Designing a minibinder against a Streptomyces MoaD/ThiS family protein

The target, a MoaD/ThiS family protein or one domain of it: MKIHVSGILRKYVDYRKDLAYDAPTVRAGLEQLCSEYPQLATILFEGNGDISAVHRLFLNGDQLASDTLDAPTTANDTIDIITAIAGGSRR

The starting binder, 65 residues long: QSPFSEEEEKEIERVQESMLKKAAKIGGSAMLYYRLHKAIDKVIDGEISLDDAAQEMLELIKAAQ

Predicted structure:
Amino acid sequence: MKIHVSGILRKYVDYRKDLAYDAPTVRAGLEQLCSEYPQLATILFEGNGDISAVHRLFLNGDQLASDTLDAPTTANDTIDIITAIAGGSRR
Amino acid sequence: QSPFSEEEEKEIERVQESMLKKAAKIGGSAMLYYRLHKAIDKVIDGEISLDDAAQEMLELIKAAQ
């Protein structure tokens, strides 16, 4: 899949537009991204290993639920990482 | 290495934060946040100015109200 770190968070991945990983699931791709950019890991994940509630994930333009990180991916899939304001909209 | 000066980076961050706060005040959806980030991405990609992105973001927020 390709991972797009959106907005100002791109400063943590050297402003690269898209990062390609050979990973079978969304979670595996995020783990590879954070292995390459360890500082980003502290921003994306809580201490318990869950994605921080301030972020949203999109797969091919559709929002992923927080419990679907084990969803399978292919080489043509694109994941967008979006930051929202902490404690904002609940759902 | 950043393609932006410290001042440019802070200004992009300030505009992004301002717009995300406005979206939160109106109860904006995840799709609204997604579209706001796509506007900022155009600035980072060199496609539009920060002022043009801010205008696009305000229009997106108004349309979502």

The site spans the target's helical residues I8, R10 and K11, the nearby loop residue Y15, a strand surface bearing H4, F58, D80 and I82, and the tail beyond T83. The binder meets it with its opening loop and first two helices. All structures here are computed, and the outcomes are predictions drawn from them, with nothing measured. Each round changes the parent sequence, meaning the best design so far.

1. What do F4W and D41G do to the starting binder? Predicted affinity is far lower, and the binder cannot be placed reliably. In the parent sequence, F4 rests on target Y15, while D41 hydrogen-bonds to target H4 and the G7 backbone. Glycine removes that carboxylate and tends to loosen helices, a plausible cause, although the bulkier tryptophan may contribute.

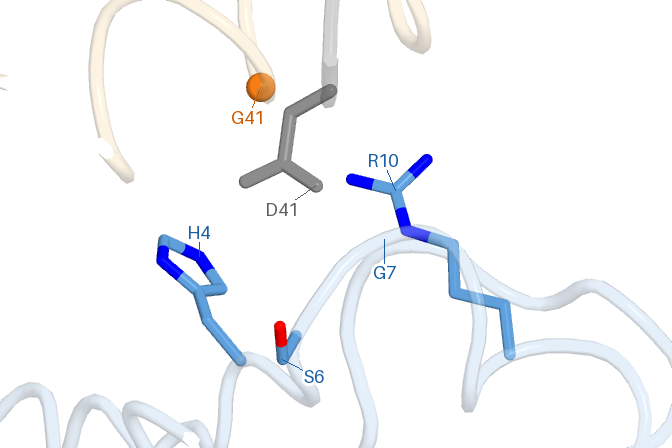
D41G is shown with the old side chain in gray, the new residue in orange and target H4, S6, G7 and R10 in blue. These views use one predicted model apiece and draw its polar contacts as dashes; only those that persist from model to model count as bonds in the text.

2. How does the binder fare with A24I and I44H? Its predicted affinity is lower. Binder I44 lies against target G7, R10 and Y15, whereas histidine engages only R10, adding a hydrogen bond. The binder shifts and its opening loop leaves Y15, suggesting that the new bond cannot replace the nonpolar packing. Binder I24 finds no lasting partner.

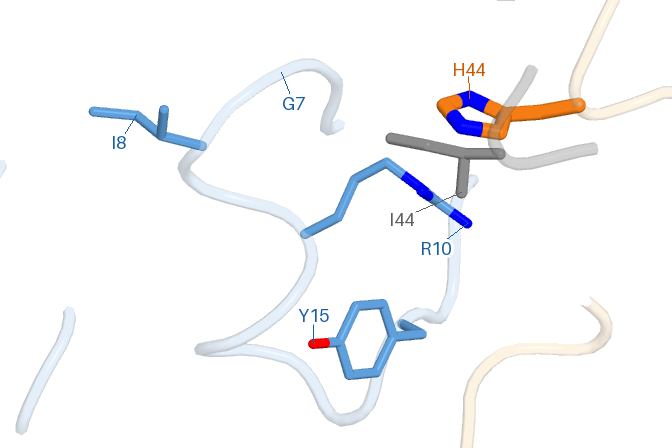
I44H is shown with target G7, I8, R10 and Y15.

3. What follows from A24S, D41P and D45E? Predicted affinity drops sharply, and no dependable binding arrangement emerges. Proline cannot make D41's hydrogen bonds and probably distorts the second helix. The longer glutamate could also disturb the salt bridge that D45 makes with target R10.

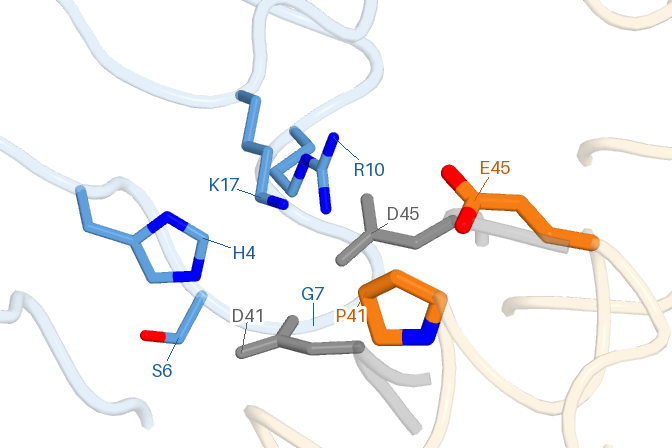
D41P and D45E are laid onto the parent's pose beside target H4, S6, G7, R10 and K17.

4. What happens with F4P and M19Y? Predicted affinity is higher, and this becomes the parent sequence. Proline keeps the packing on target Y15 and may stiffen the opening loop, while position 19 has no lasting target contact before or after. Binder A30 gains target F58, and binder S2 leaves Y15. These small differences do not clearly explain the gain.

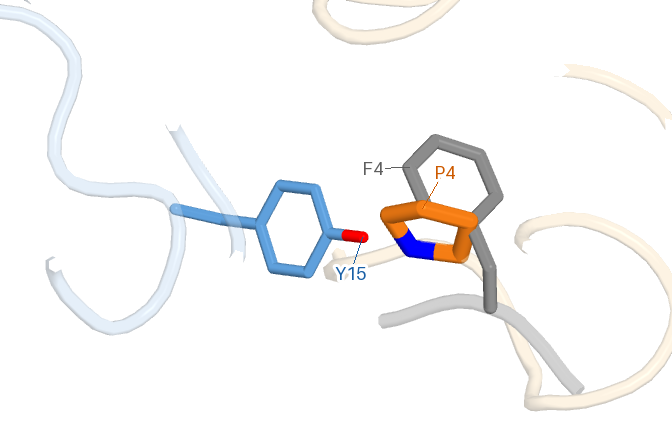
F4P is shown beside target Y15.

5. Where do P3L and I40Q lead? They give much lower predicted affinity. Leucine loses P3's contact with target Y15, and binder P4 lets go too. Glutamine only grazes target G7, where isoleucine sat closely. Because glycine leaves its backbone exposed, a nonpolar side chain may cover it better.

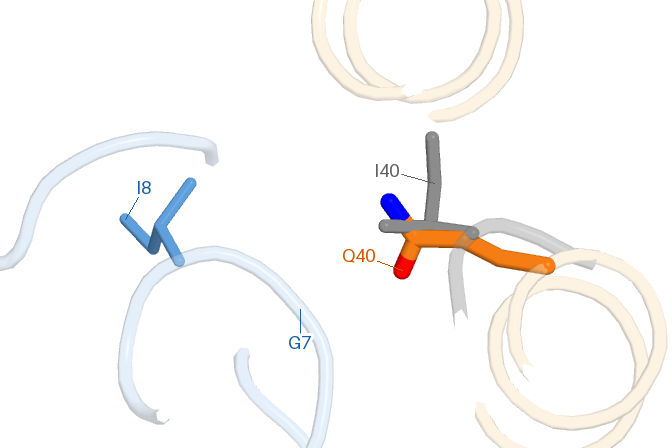
I40Q is shown with target G7 and I8.

6. What is the effect of E17N, A30N and H37N? Predicted affinity rises, and all three changes enter the parent sequence. Unlike the unengaged E17, binder N17 touches target A86 and hydrogen-bonds to the G87 backbone. N30 gives up alanine's contact with target F58 but adds hydrogen bonds to R56 and Q63. N37 keeps histidine's bond to the target T83 backbone, and binder E13 gains a salt bridge with target R90. The added polar pairings probably help, though no single change can be credited.

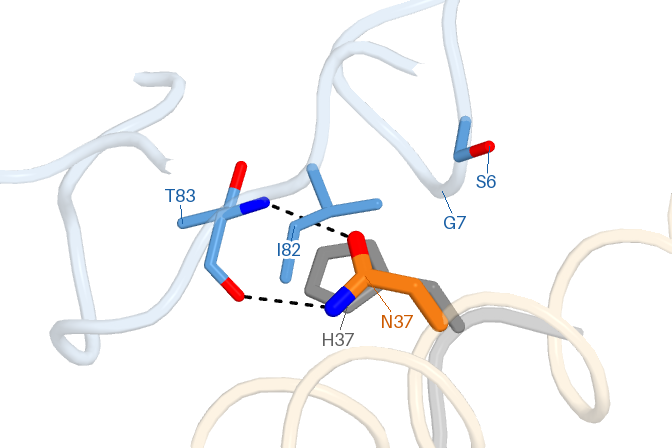
H37N is shown with target S6, G7, I82 and T83.

7. How do K21A, R35K and D51A compare with the parent sequence? Predicted affinity is about the same, so they are not kept. Alanine loses most of K21's contact with target A86, suggesting that this contact is dispensable. Positions 35 and 51 have no steady partner on the target in either form.

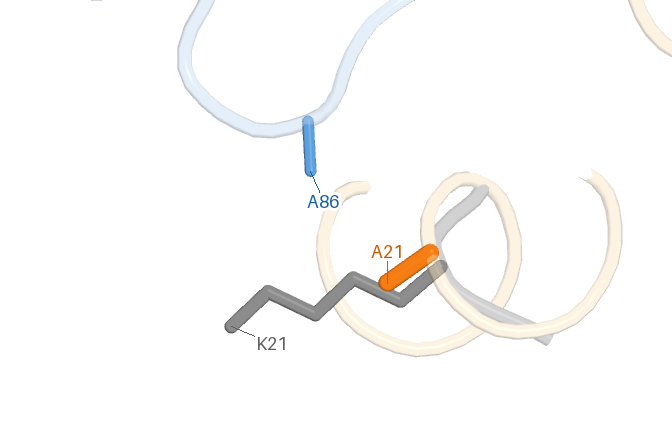
K21A is shown beside target A86.

8. What comes of Y33L and L58E? Predicted affinity is essentially unchanged, and the parent sequence stays. Leucine rests on target A84 as tyrosine does, so an aromatic ring seems unnecessary there. Binder position 58, in the third helix, stays out of the interface.

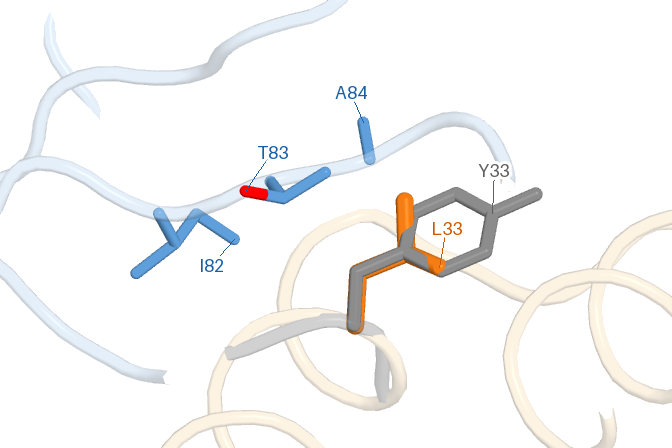
Y33L is shown with target I82, T83 and A84.

9. What if K21A comes with Y34R? Predicted affinity falls. Binder Y34 lies across target F58, D80 and I82. Arginine still touches F58 and I82 and forms a salt bridge with D80, but the first helix loses contacts with target I8, A86 and R90. Since K21A is tolerated in round 7, Y34R is the likelier cause.

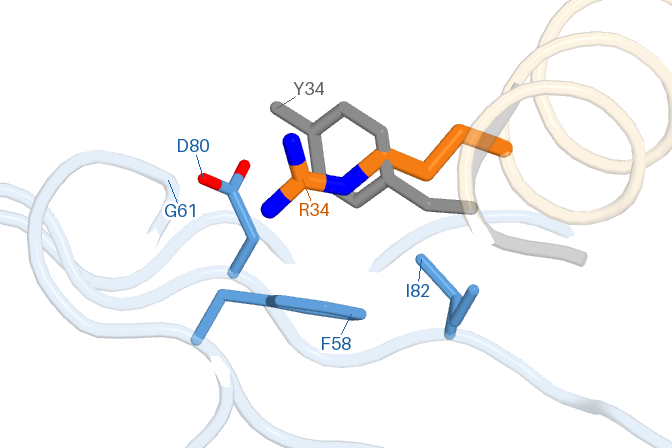
Y34R is shown with target F58, G61, D80 and I82.

10. How does the design respond to Q16N and I44W? Predicted affinity is far lower. Asparagine, a carbon shorter, loses Q16's hydrogen bond to the target I8 backbone. Tryptophan keeps target G7 and R10 but trades Y15 for I8, and binder E9 also loses Y15. Short reach and excess bulk may both matter.

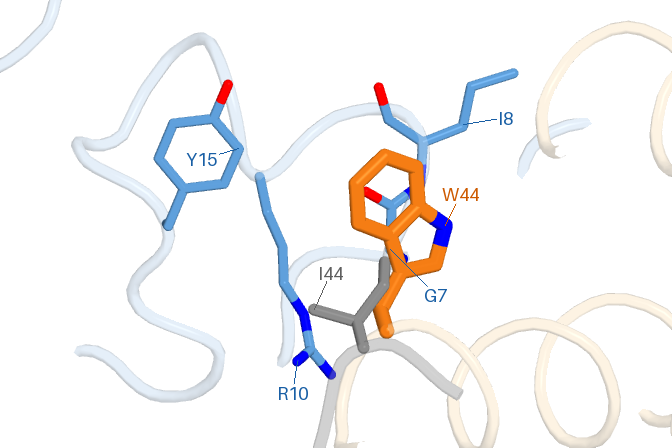
I44W is shown with target G7, I8, R10 and Y15.

11. What about N17Q and I44D? A large drop in predicted affinity follows. Glutamine contacts target I8 in place of A86 and G87. Aspartate only brushes target G7 and R10 and loses Y15, so a charge opposite to R10's appears a poor substitute for isoleucine's packing.

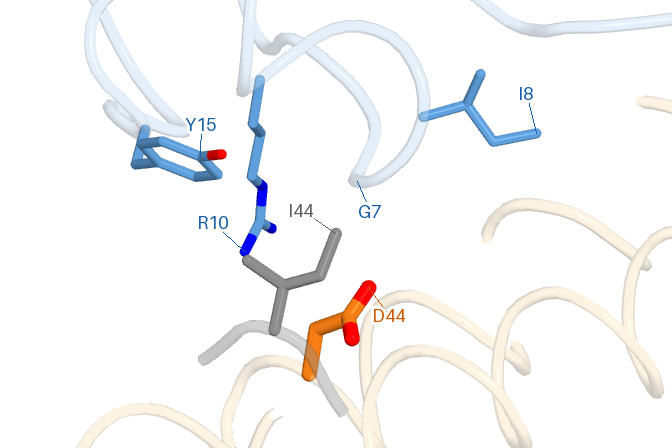
I44D is shown with target G7, I8, R10 and Y15.

12. What do P4A, I12V and Y34L bring? Predicted affinity is lower. Alanine loses target Y15, valine still reaches target I8, and leucine keeps target F58 and D80 but misses I82. Thinner packing at both ends of the site may account for the decline.

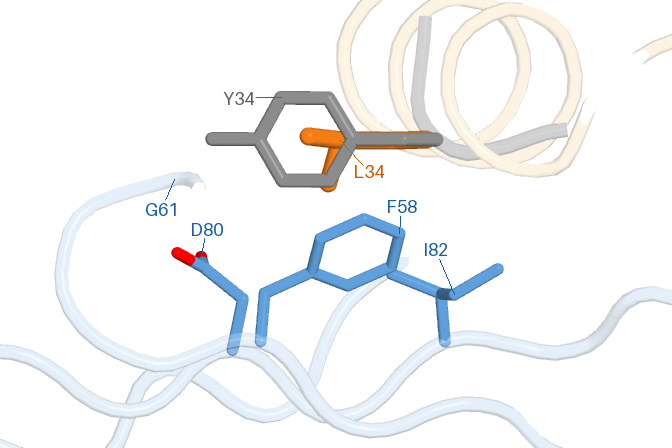
Y34L is shown with target F58, G61, D80 and I82.

13. How do I12A, Y34S and I40A turn out? Predicted affinity falls steeply, and the binder's placement becomes uncertain. The original side chains cover target I8, the F58 and I82 patch, and G7, respectively. Shrinking them together probably removes too much nonpolar surface.

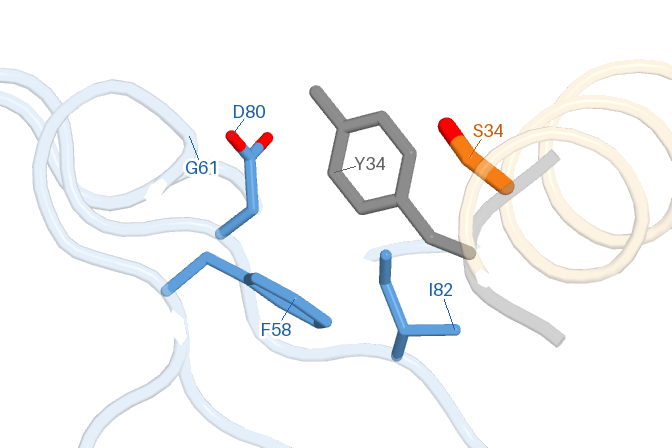
Y34S is shown with target F58, G61, D80 and I82.

14. What results from L20H and D41S? The pair has much lower predicted affinity. Histidine keeps target T83 but loses leucine's contacts with A84 and A86. Serine still bonds to the target G7 backbone but loses H4 and S6. Either loss could be responsible.

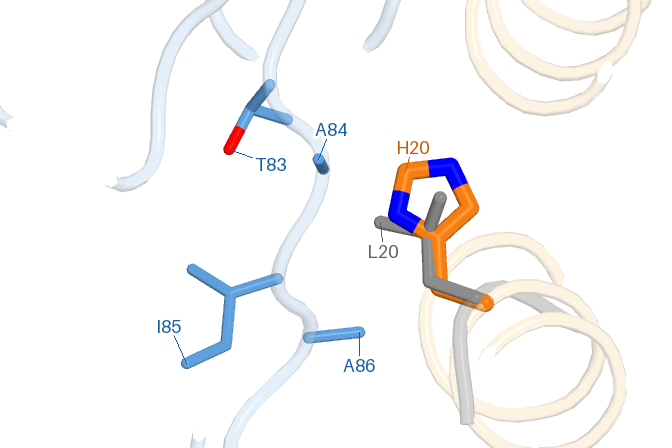
L20H is shown with target T83, A84, I85 and A86.

15. Where do P3V, D45G and E47N leave the design? Predicted affinity ends up far lower. Valine preserves contact with target Y15, and E47N gives up only a glancing touch on target K17. Glycine erases D45's salt bridge with target R10 and its packing on K17, making it the leading suspect.

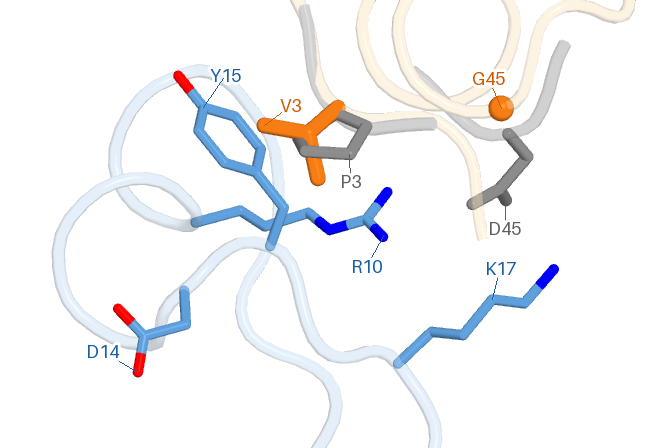
P3V and D45G are shown with target R10, D14, Y15 and K17.

16. What happens with M31S, Y34V and D41Y? Predicted affinity is much lower, with no trustworthy model of the complex. Binder M31 and Y34 both cover target F58, which smaller replacements may leave exposed. Tyrosine may also crowd the spot where D41 bonds to target S6 and G7.

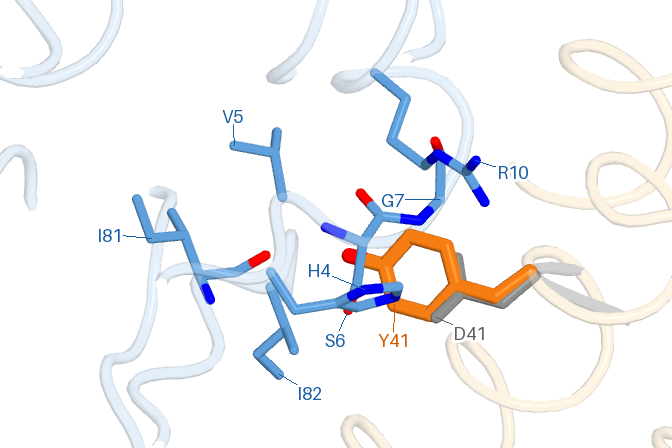
D41Y is laid onto the parent's pose beside target H4, V5, S6, G7, R10, I81 and I82.

17. How do L20G, N30F and N37L perform? They lower predicted affinity. Phenylalanine spreads over target V54, H55, R56, F58 and A84 but forfeits N30's hydrogen bonds. L37 loses the bond to the target T83 backbone, and G20 no longer holds the tail. The broader packing apparently fails to offset these losses.

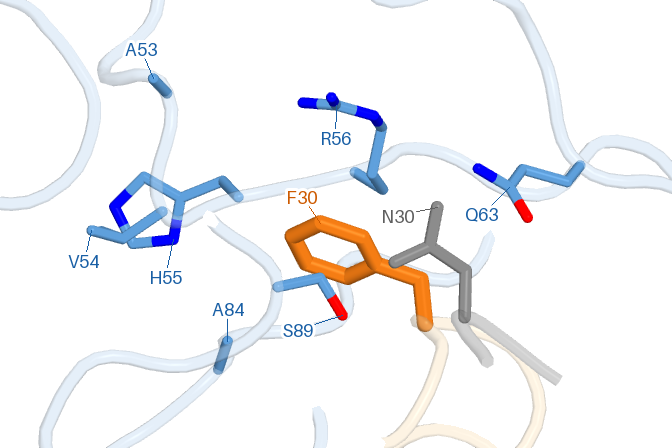
N30F is shown with target A53, V54, H55, R56, Q63, A84 and S89.

The best design comes from round 6 and carries F4P, E17N, M19Y, A30N and H37N. Its interface is modeled with confidence, and its predicted affinity is far higher than the starting binder's.

Its sequence: QSPPSEEEEKEIERVQNSYLKKAAKIGGSNMLYYRLNKAIDKVIDGEISLDDAAQEMLELIKAAQ

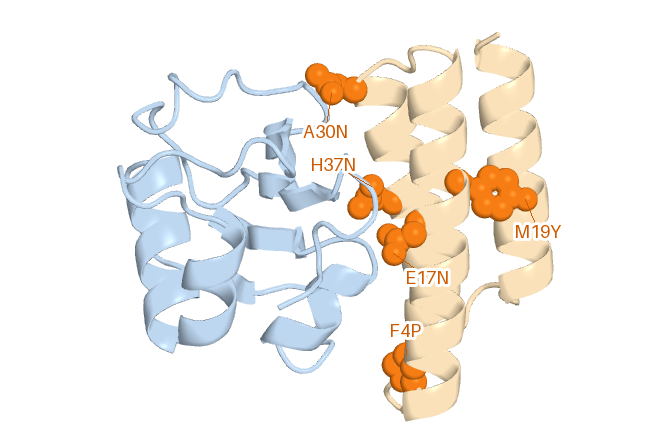
The final complex shows the target in pale blue and the binder in pale orange, with side chains that differ from the start as orange spheres.

Because the changes come in groups, what this target wants at each position remains an inference. The predictions favor nonpolar packing from binder I40 and I44 over target G7, I12 on target I8, L20 along the tail, and P3 and P4 against target Y15. Tyrosine is the preferred residue tried at binder position 34, spanning target F58 and I82.

Around that packing, they favor aspartate at binder position 41 for target H4, S6 and G7, and at 45 for target R10. Amides suit binder positions 16, 17 and 37, which bond to the target backbone, and position 30, which meets target R56 and Q63. Binder positions 21 and 33 appear more forgiving. The predictions argue against replacing D41, shrinking the nonpolar contacts, putting polar or bulky residues at 44, and introducing glycine or proline into the contacting helices.